# Varying a minibinder against GemA

The target is the regulatory protein GemA from a Rhodospirillales bacterium.

Target sequence: MQRNKLIAKIKVGAKNIRLVDDDYRDFLALHGGGKRSCKDMTDDQLKKVAAALDTKGAYPDVNQGGTGDDRPTDAQRRKLAALARDRDWDGLTDDRLIAFVKRTTGVEAMRFLTRAAMSDVITGLERWNGGAS

Starting binder sequence: SLADMSIEELYAFFASPENAAARDAYKRYLKENPEPGELPLPENPSAEDFLEVLYNRRKRYRREQRRRQ

Structure prediction before any mutation:
């Protein structure tokens, strides 16, 4: 019922952010109670893993088009990804970027950023990459 | 050594209350040995906070090894 859909969601999400091999197994263990396989997890552990993937941007709002004026533009997303890569980060899915976003704006996941909040993140990371003290 | 443990081993390790002293030593180690781009730990970090730092470091290392040819 719910369990098999949740496991499938986790596998899809991991693939979406290119979480493969030992990185995938380590991610499962980190968020899923030390378990390296979904089959060994409780439903609550599976929900935690899926929620962690969601905070990493594994489930983009591809079916919720950018109809809201308050959402970041594609140009802003590309700019932020480039700034993350300038720091040798893994683009928009890097945990360090997600932590920076949370610290800068209080927002827990990339998909919840407003256009204004995204602008603040871009500005902050530009300053950091520029070596300003 | 914590550096040689898998994430699942570290999860079991940090989940055990008997290892609190080692957890405090790890907190000190991370404060003294930050990597570029890492944010400071929260004042009262959870076990998951510690594990996430190590997870990200290992993921970065693996990615860098793949890039080196």
């Amino acid at each position: 019922m719910q369990r098999n859909k949740l496991i499938a969601k986790i596998k899809v999400g991991a693939k979406n952010i290119r979480l493969v091999d030992d990185d995938y197994r380590d991610f499962l263990a980190l968020h899923g109670g030390g378990k390296r396989s979904c089959k060994d997890m409780t439903d609550d552990q599976l929900k935690k893993v899926a929620a962690a993937l969601d905070t990493k941007g594994a489930y983009p709002d591809v079916n919720q088009g950018g109809t809201g004026d308050d959402r970041p533009t594609d140009a802003q997303r590309r700019k932020l990804a480039a700034l993350a890569r300038d720091r040798d980060w893994d683009g928009l899915t890097d945990d360090r970027l997600i932590a920076f976003v949370k610290r800068t704006t209080g927002v827990e996941a990339m998909r919840f950023l407003t256009r204004a909040a995204m602008s603040d993140v871009i500005t902050g990371l530009e300053r950091w990459n520029g070596g300003a003290s | 050594s914590l550096a040689d443990m898998s994430i699942e081993e570290l999860y079991a390790f940090f989940a055990s209350p008997e290892n609190a002293a080692a957890r405090d030593a790890y907190k000190r180690y991370l404060k003294e040995n930050p990597e570029p781009g890492e944010l400071p730990l929260p004042e009262n970090p959870s076990a998951e906070d510690f594990l996430e730092v190590l997870y990200n470091r290992r993921k970065r290392y693996r990615r860098e090894q793949r890039r080196r040819q």

All structures and binding outcomes here are computed predictions, not laboratory measurements.

## The binder's loop and helices

The first variant changes the binder's P to I at position 40, in the loop, and L to H at position 51, in helix 3. P40 only grazes target R103, and L51 grazes target L30. Computationally, this variant binds far less well than the starting design, which remains the current lead. It has no reliable placement on the target. Losing a rigid proline or a hydrophobic leucine could disturb the binder's shape, but such light contacts explain little.

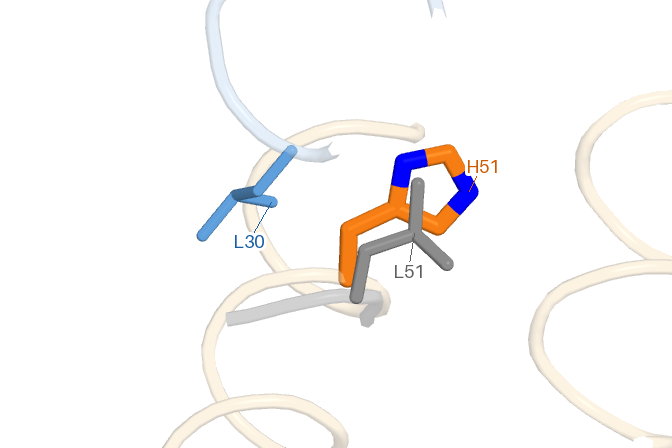
L to H at position 51 near target L30, overlaid on the earlier pose, with the old side chain gray, the new one orange and target residues blue. These views use one predicted model apiece and draw its polar contacts as dashes; the text counts only contacts that most of the models share.

Next come E to Y at position 8, in helix 1, and E to D at position 64, in helix 3. E8 rests against target G34 and R36, forms a salt bridge with R36 and lies near the like-charged D26. E64 sits near target D88. With the current lead as the baseline, the pair lowers predicted affinity and is dropped. Y8 keeps only the G34 contact, and D64 has no stable partner. The lost salt bridge is a plausible cost.

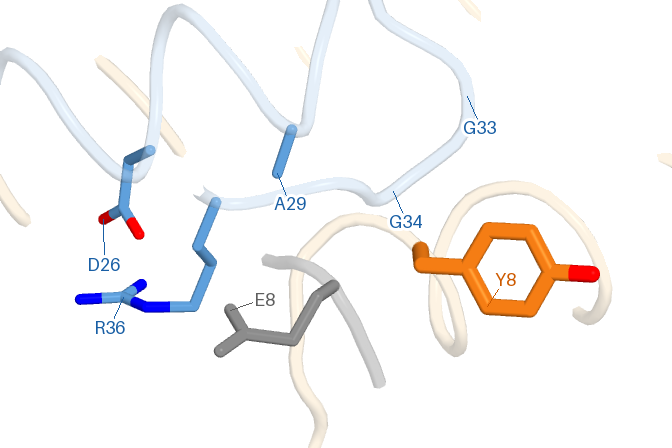
E to Y at position 8, with target D26, A29, G33, G34 and R36.

## Helix 3 and the target's D22 to L30 stretch

The next variant makes Y to E at position 55 and R to E at position 62. Y55 lies against target D23, D26, F27 and L30, while R62 touches target D22 and forms salt bridges with D23 and D26. Under these mutations, predicted affinity falls sharply, so the current lead stays. No dependable pose emerges. Both mutations put negative charge beside target aspartates, and repulsion probably compounds the loss of ring packing and salt bridges.

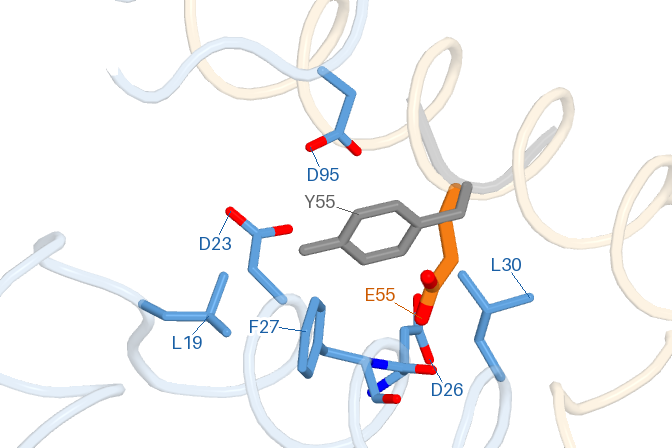
Y to E at position 55, overlaid on the earlier pose, with target D23, D26, F27 and L30.

Y to F at position 55 removes only the hydroxyl from that same ring. It comes with A to V at position 12, a helix 1 site with no steady target contact. What the pair does is boost predicted binding, and this variant becomes the current lead. F55 keeps target D26, F27 and L30 but leaves D23, and V12 stays off the interface. A nonpolar ring may suit the F27 and L30 surface better, though V12 could contribute indirectly.

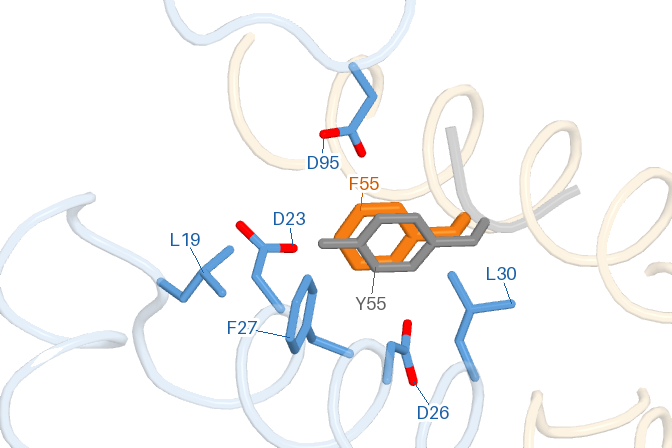
Y to F at position 55, with target D23, D26, F27 and L30.

## The loop near target W89, and helix 3

Now come G to N at position 37 and N to V at position 56. The backbone of G37 hydrogen-bonds to target W89, and N56 brushes target D95 and R96. The prediction for this pair: binding about level with the current lead, which is retained. N37 preserves the W89 bond, leans on target R87 and hydrogen-bonds to its backbone. V56 packs against D95 and R96, while binder E64 leaves target D88. Added contacts need not bring a net gain.

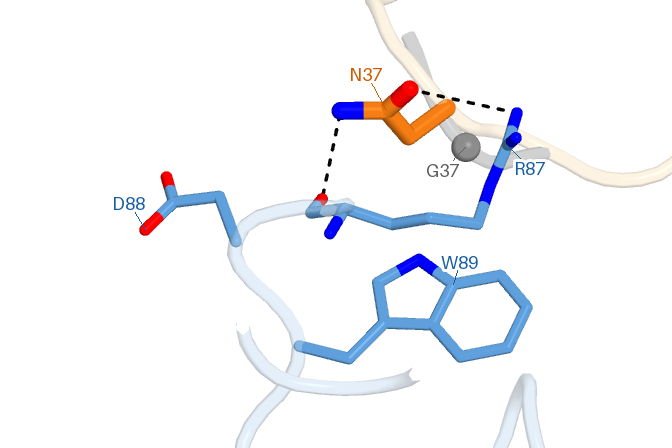
G to N at position 37, with target R87, D88 and W89.

Another variant combines G to Y at position 37, the residue bonded to target W89, with F to H at position 55, the ring on target D26, F27 and L30. When binding is modelled, it is much weaker than the current lead's, and both mutations are discarded. The pose is uncertain. Histidine may be too polar for the hydrophobic patch, or tyrosine too bulky where asparagine fits.

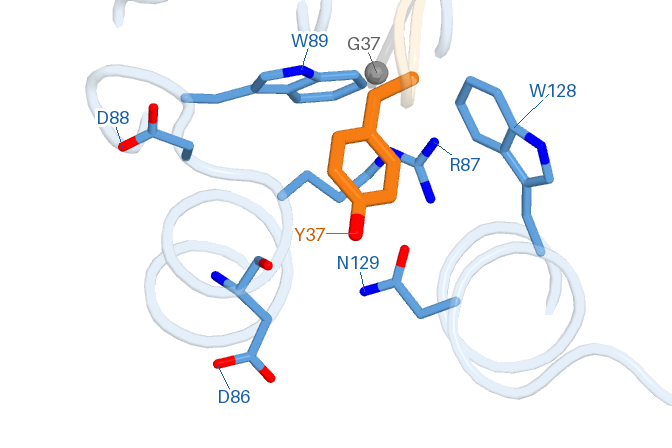
G to Y at position 37, overlaid on the earlier pose, with target R87, D88, W89 and W128.

## Along the face of helix 3

Here the mutations are R to M at position 58 and R to F at position 62. R58 skims target D26, while R62 touches target D22 and pairs with D23 and D26. Computationally, the variant compares very unfavorably with the current lead and is set aside. It cannot be placed with confidence. Both variants at position 62 remove positive charge facing these aspartates, suggesting that the charge matters, although neither tests it alone.

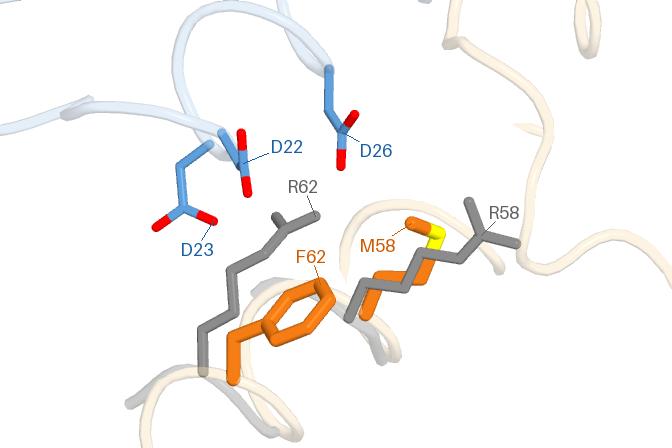
R to F at position 62 and R to M at position 58, overlaid on the earlier pose, with target D22, D23 and D26.

The following variant makes L to I at position 51, which grazes target L30, and F to M at position 55, which covers target D26, F27 and L30. Against the current lead, predicted affinity drops steeply, and neither is kept. Again the pose is unreliable. Both replacements are hydrophobic, so shape probably matters too: methionine lacks a flat ring, and β-branched isoleucine is less comfortable in a helix than leucine.

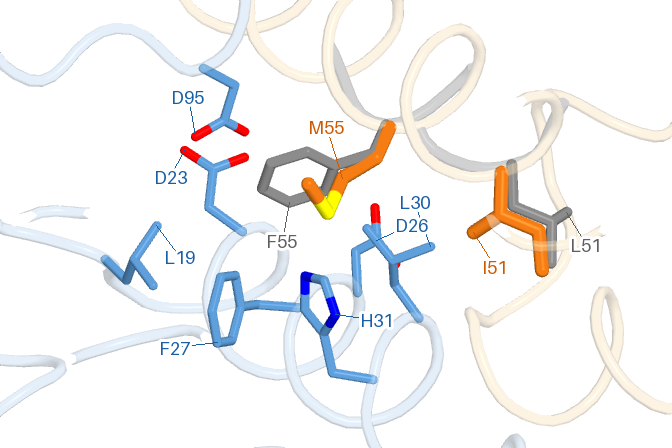
F to M at position 55 and L to I at position 51, overlaid on the earlier pose, with target D26, F27, L30 and H31.

## The loop near target W128

Next are E to R at position 38 and E to F at position 64. E38 lightly touches target W128, and E64 lies near the acidic target D88. Under this pair, computed affinity moves downward, leaving the current lead in place. R38 only skims target R96 and W128, and F64 finds no steady partner. Placing one arginine near another may be unfavorable, but the contacts give no firm explanation.

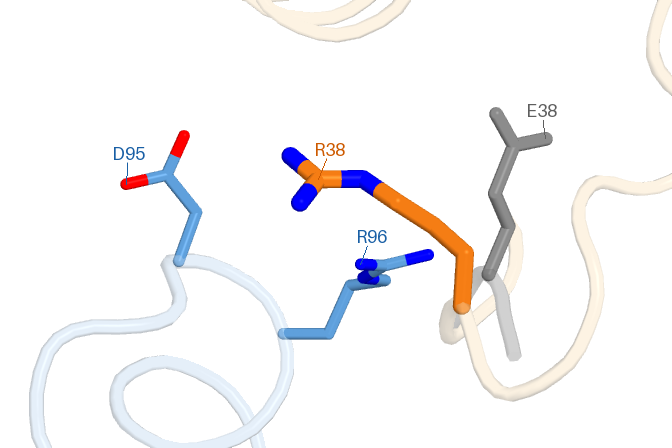
E to R at position 38, with target D95 and R96.

L to V at position 39 is paired with E to D at position 48, in helix 3. L39 nestles against target A99, F100, R103 and W128, while E48 grazes target L30. These mutations greatly reduce predicted binding and are not carried forward. V39 reaches only A99, D48 still grazes L30, and binder E8 stops packing against target R36. Valine is probably too short to reach the aromatic side chains.

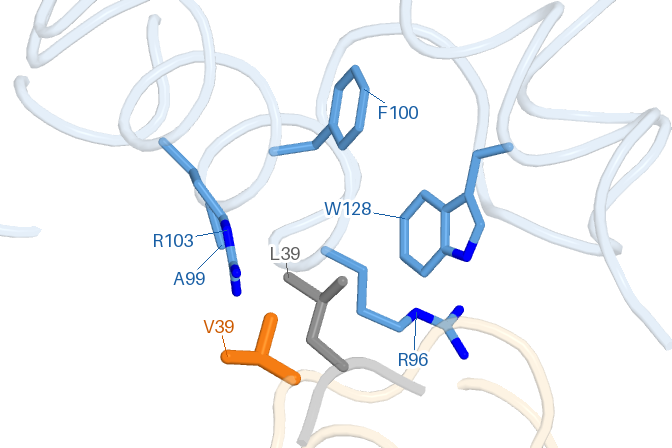
L to V at position 39, with target R96, A99, F100, R103 and W128.

## Around target L30

The next mutations are I to M at position 7, in helix 1, and E to Q at position 48. I7 lies on target D26, A29 and L30, and E48 grazes L30. The prediction for the pair: binding up, making this variant the current lead. M7 keeps D26 and L30, Q48 hydrogen-bonds to the L30 backbone, and binder R60 gains a salt bridge with target D88. Unlike glutamate, glutamine can donate a hydrogen bond to a backbone carbonyl, which may explain some of the gain.

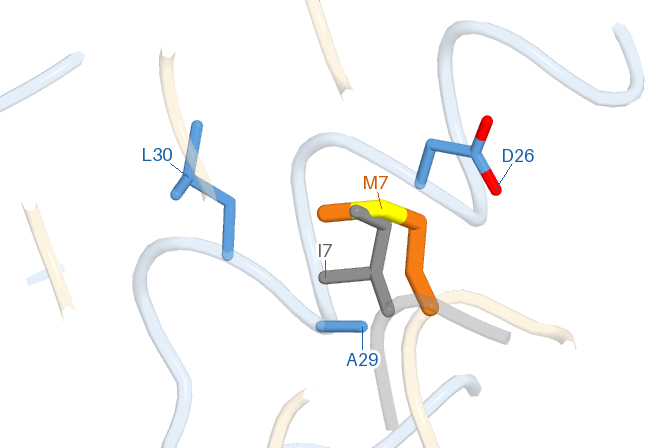
I to M at position 7, with target D26, A29 and L30.

Q to F at position 48 then replaces the residue bonded to the target L30 backbone, alongside R to N at position 66, which brushes target D23. In the modelled comparison, this variant binds less strongly, and the current lead stands. F48 packs against target L30 and H31, N66 has no lasting contact, and binder E52 slips off L30. Ring packing may not repay the lost hydrogen bond, though losing R66 could also matter.

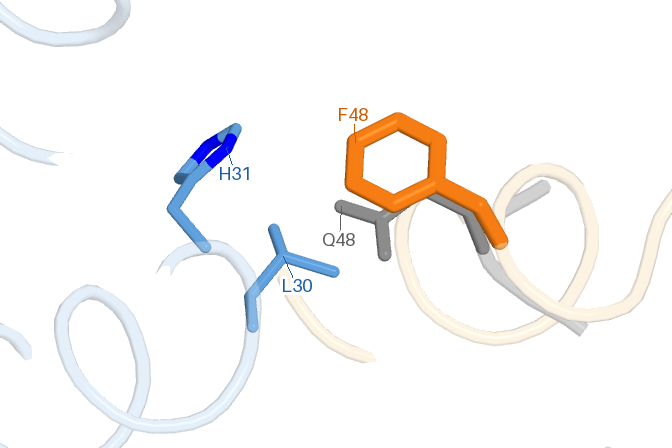
Q to F at position 48, with target L30 and H31.

## Helices 1 and 2

Now come A to N at position 15, in helix 1, and D to A at position 24, in helix 2. Neither original residue touches the target consistently. Computationally, the variant binds more favorably and takes over as the current lead. The new residues also stay off the interface, but binder L51 now packs against target L30. The effect is presumably indirect, perhaps through alanine stabilizing helix 2.

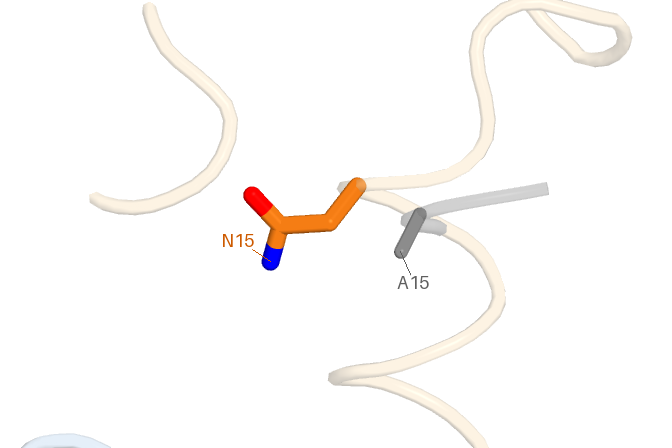
A to N at position 15, with no target residue close enough to be drawn.

## Helix 1 and the loop

The next variant makes Y to Q at position 11 and L to K at position 39. Y11 lies over target G33 and G34, and L39 now contacts target R96, A99, F100 and W128. Relative to the current lead, predicted affinity is far lower, so the pair is dropped. Q11 hydrogen-bonds to the target backbone at A29, L30 and G34, and K39 forms a salt bridge with target D95. Binder K59 and R63 lose their bridges to target D90, and R63 its bond to the D88 backbone. The new polar contacts apparently cannot offset these losses and the missing packing.

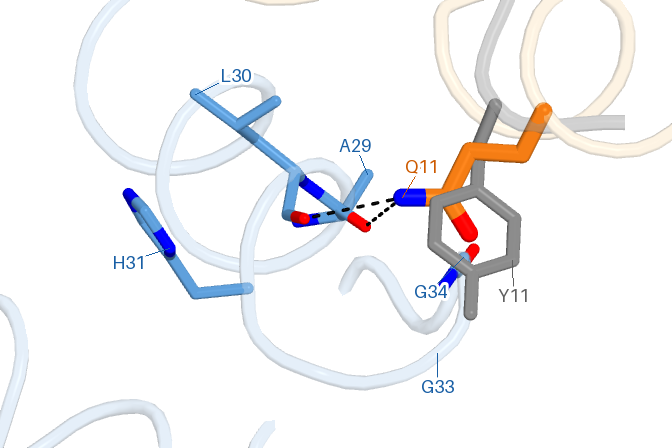
Y to Q at position 11, with target A29, L30, H31, G33 and G34.

The same packing residues are then changed differently: Y to K at position 11 and L to E at position 39. Expected affinity moves steeply downward, and the current lead is unchanged. K11 merely skims target A29, L30 and G34, and E39 holds no steady contact. Binder R63 loses its bridge to target D88, and binder E64 moves away from D88 too. Charge of either sign seems a poor substitute for leucine here, although position 11 changes in both variants.

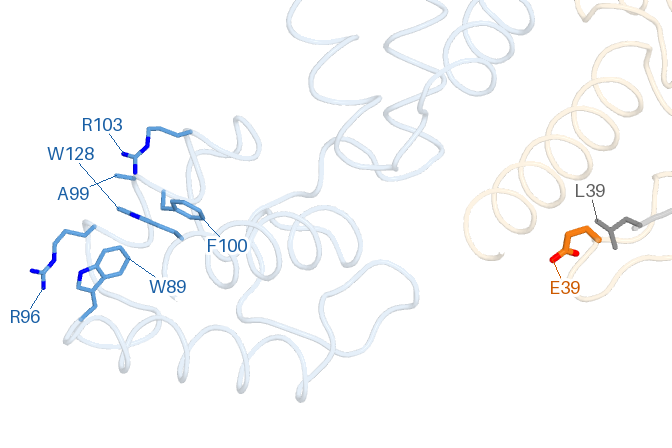
L to E at position 39, with target R96, A99, F100 and W128.

## Charges on helix 3

E to K at position 52 comes with R to T at position 63. E52 rests on target L30 near the like-charged D95. R63 bridges to target D88 and D90 and hydrogen-bonds to the D88 backbone. Together, the mutations leave predicted binding about where it was, and the current lead is kept. K52 only brushes L30 and D95, T63 has no steady partner, and binder L39 loses target A99, F100 and W128. Relieved repulsion near D95 might offset these losses, but the contacts do not fully explain the tie.

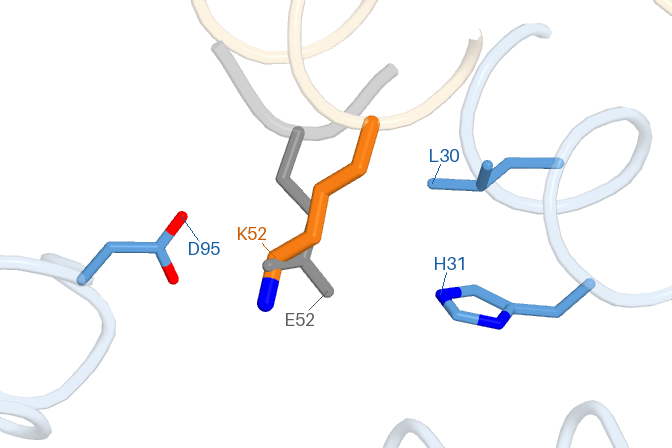
E to K at position 52, with target L30, H31 and D95.

L to E at position 51 replaces the leucine on target L30, and E to K at position 64 reverses the charge near target D88. The prediction for this pair: binding down, so neither is adopted. E51 and K64 only graze those respective partners, and binder L39 loses target F100 and W128. Weaker hydrophobic packing is a likely cause. Every variant replacing E64 also fares worse in prediction, so its apparent repulsion may be no real liability.

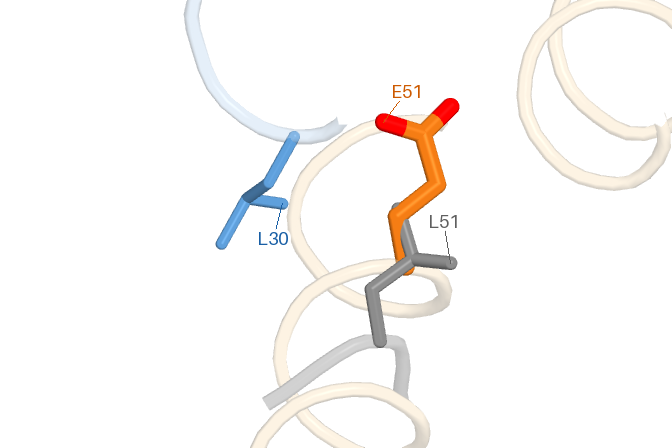
L to E at position 51, with target L30.

## The whole interface

The best design carries I to M at position 7, A to V at position 12, A to N at position 15, D to A at position 24, E to Q at position 48 and Y to F at position 55. It is predicted to bind far better than the starting design, with a confidently modelled interface.

Final binder sequence: SLADMSMEELYVFFNSPENAAARAAYKRYLKENPEPGELPLPENPSAQDFLEVLFNRRKRYRREQRRRQ

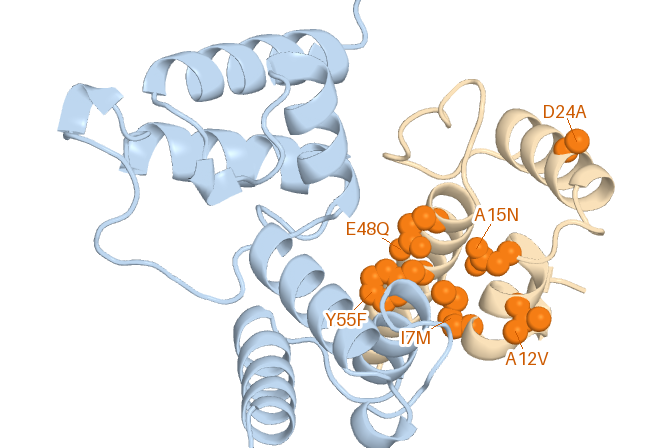
The final complex, with the target pale blue, the binder pale orange and side chains that differ from the start as orange spheres.

Because mutations come in pairs, the lesson at any single position is an inference. The predictions favor hydrophobic packing around target L30 from binder M7, L51 and F55, with a nonpolar aromatic ring at position 55. Beside these, they favor a hydrogen-bonding amide, Q48, facing the target's L30 backbone and H31. They also favor leucine at binder position 39 against target A99, F100 and W128, although one variant loses those contacts without a net cost.

Toward the target's acidic residues, the predictions favor positive charge, especially binder R62 facing D23 and D26. Binder K59 and R63 both pair with target D90, though R63 appears replaceable in at least one combination. Binder E8 near target R36, Y11 over target G33 and G34, and the position 37 backbone bond to target W89 complete the interface.

The predictions argue against shortening or charging binder position 39, putting a polar or nonaromatic side chain at 55, replacing the leucine at 51, removing the positive charge at 62, or changing E64 merely because it lies near another acid.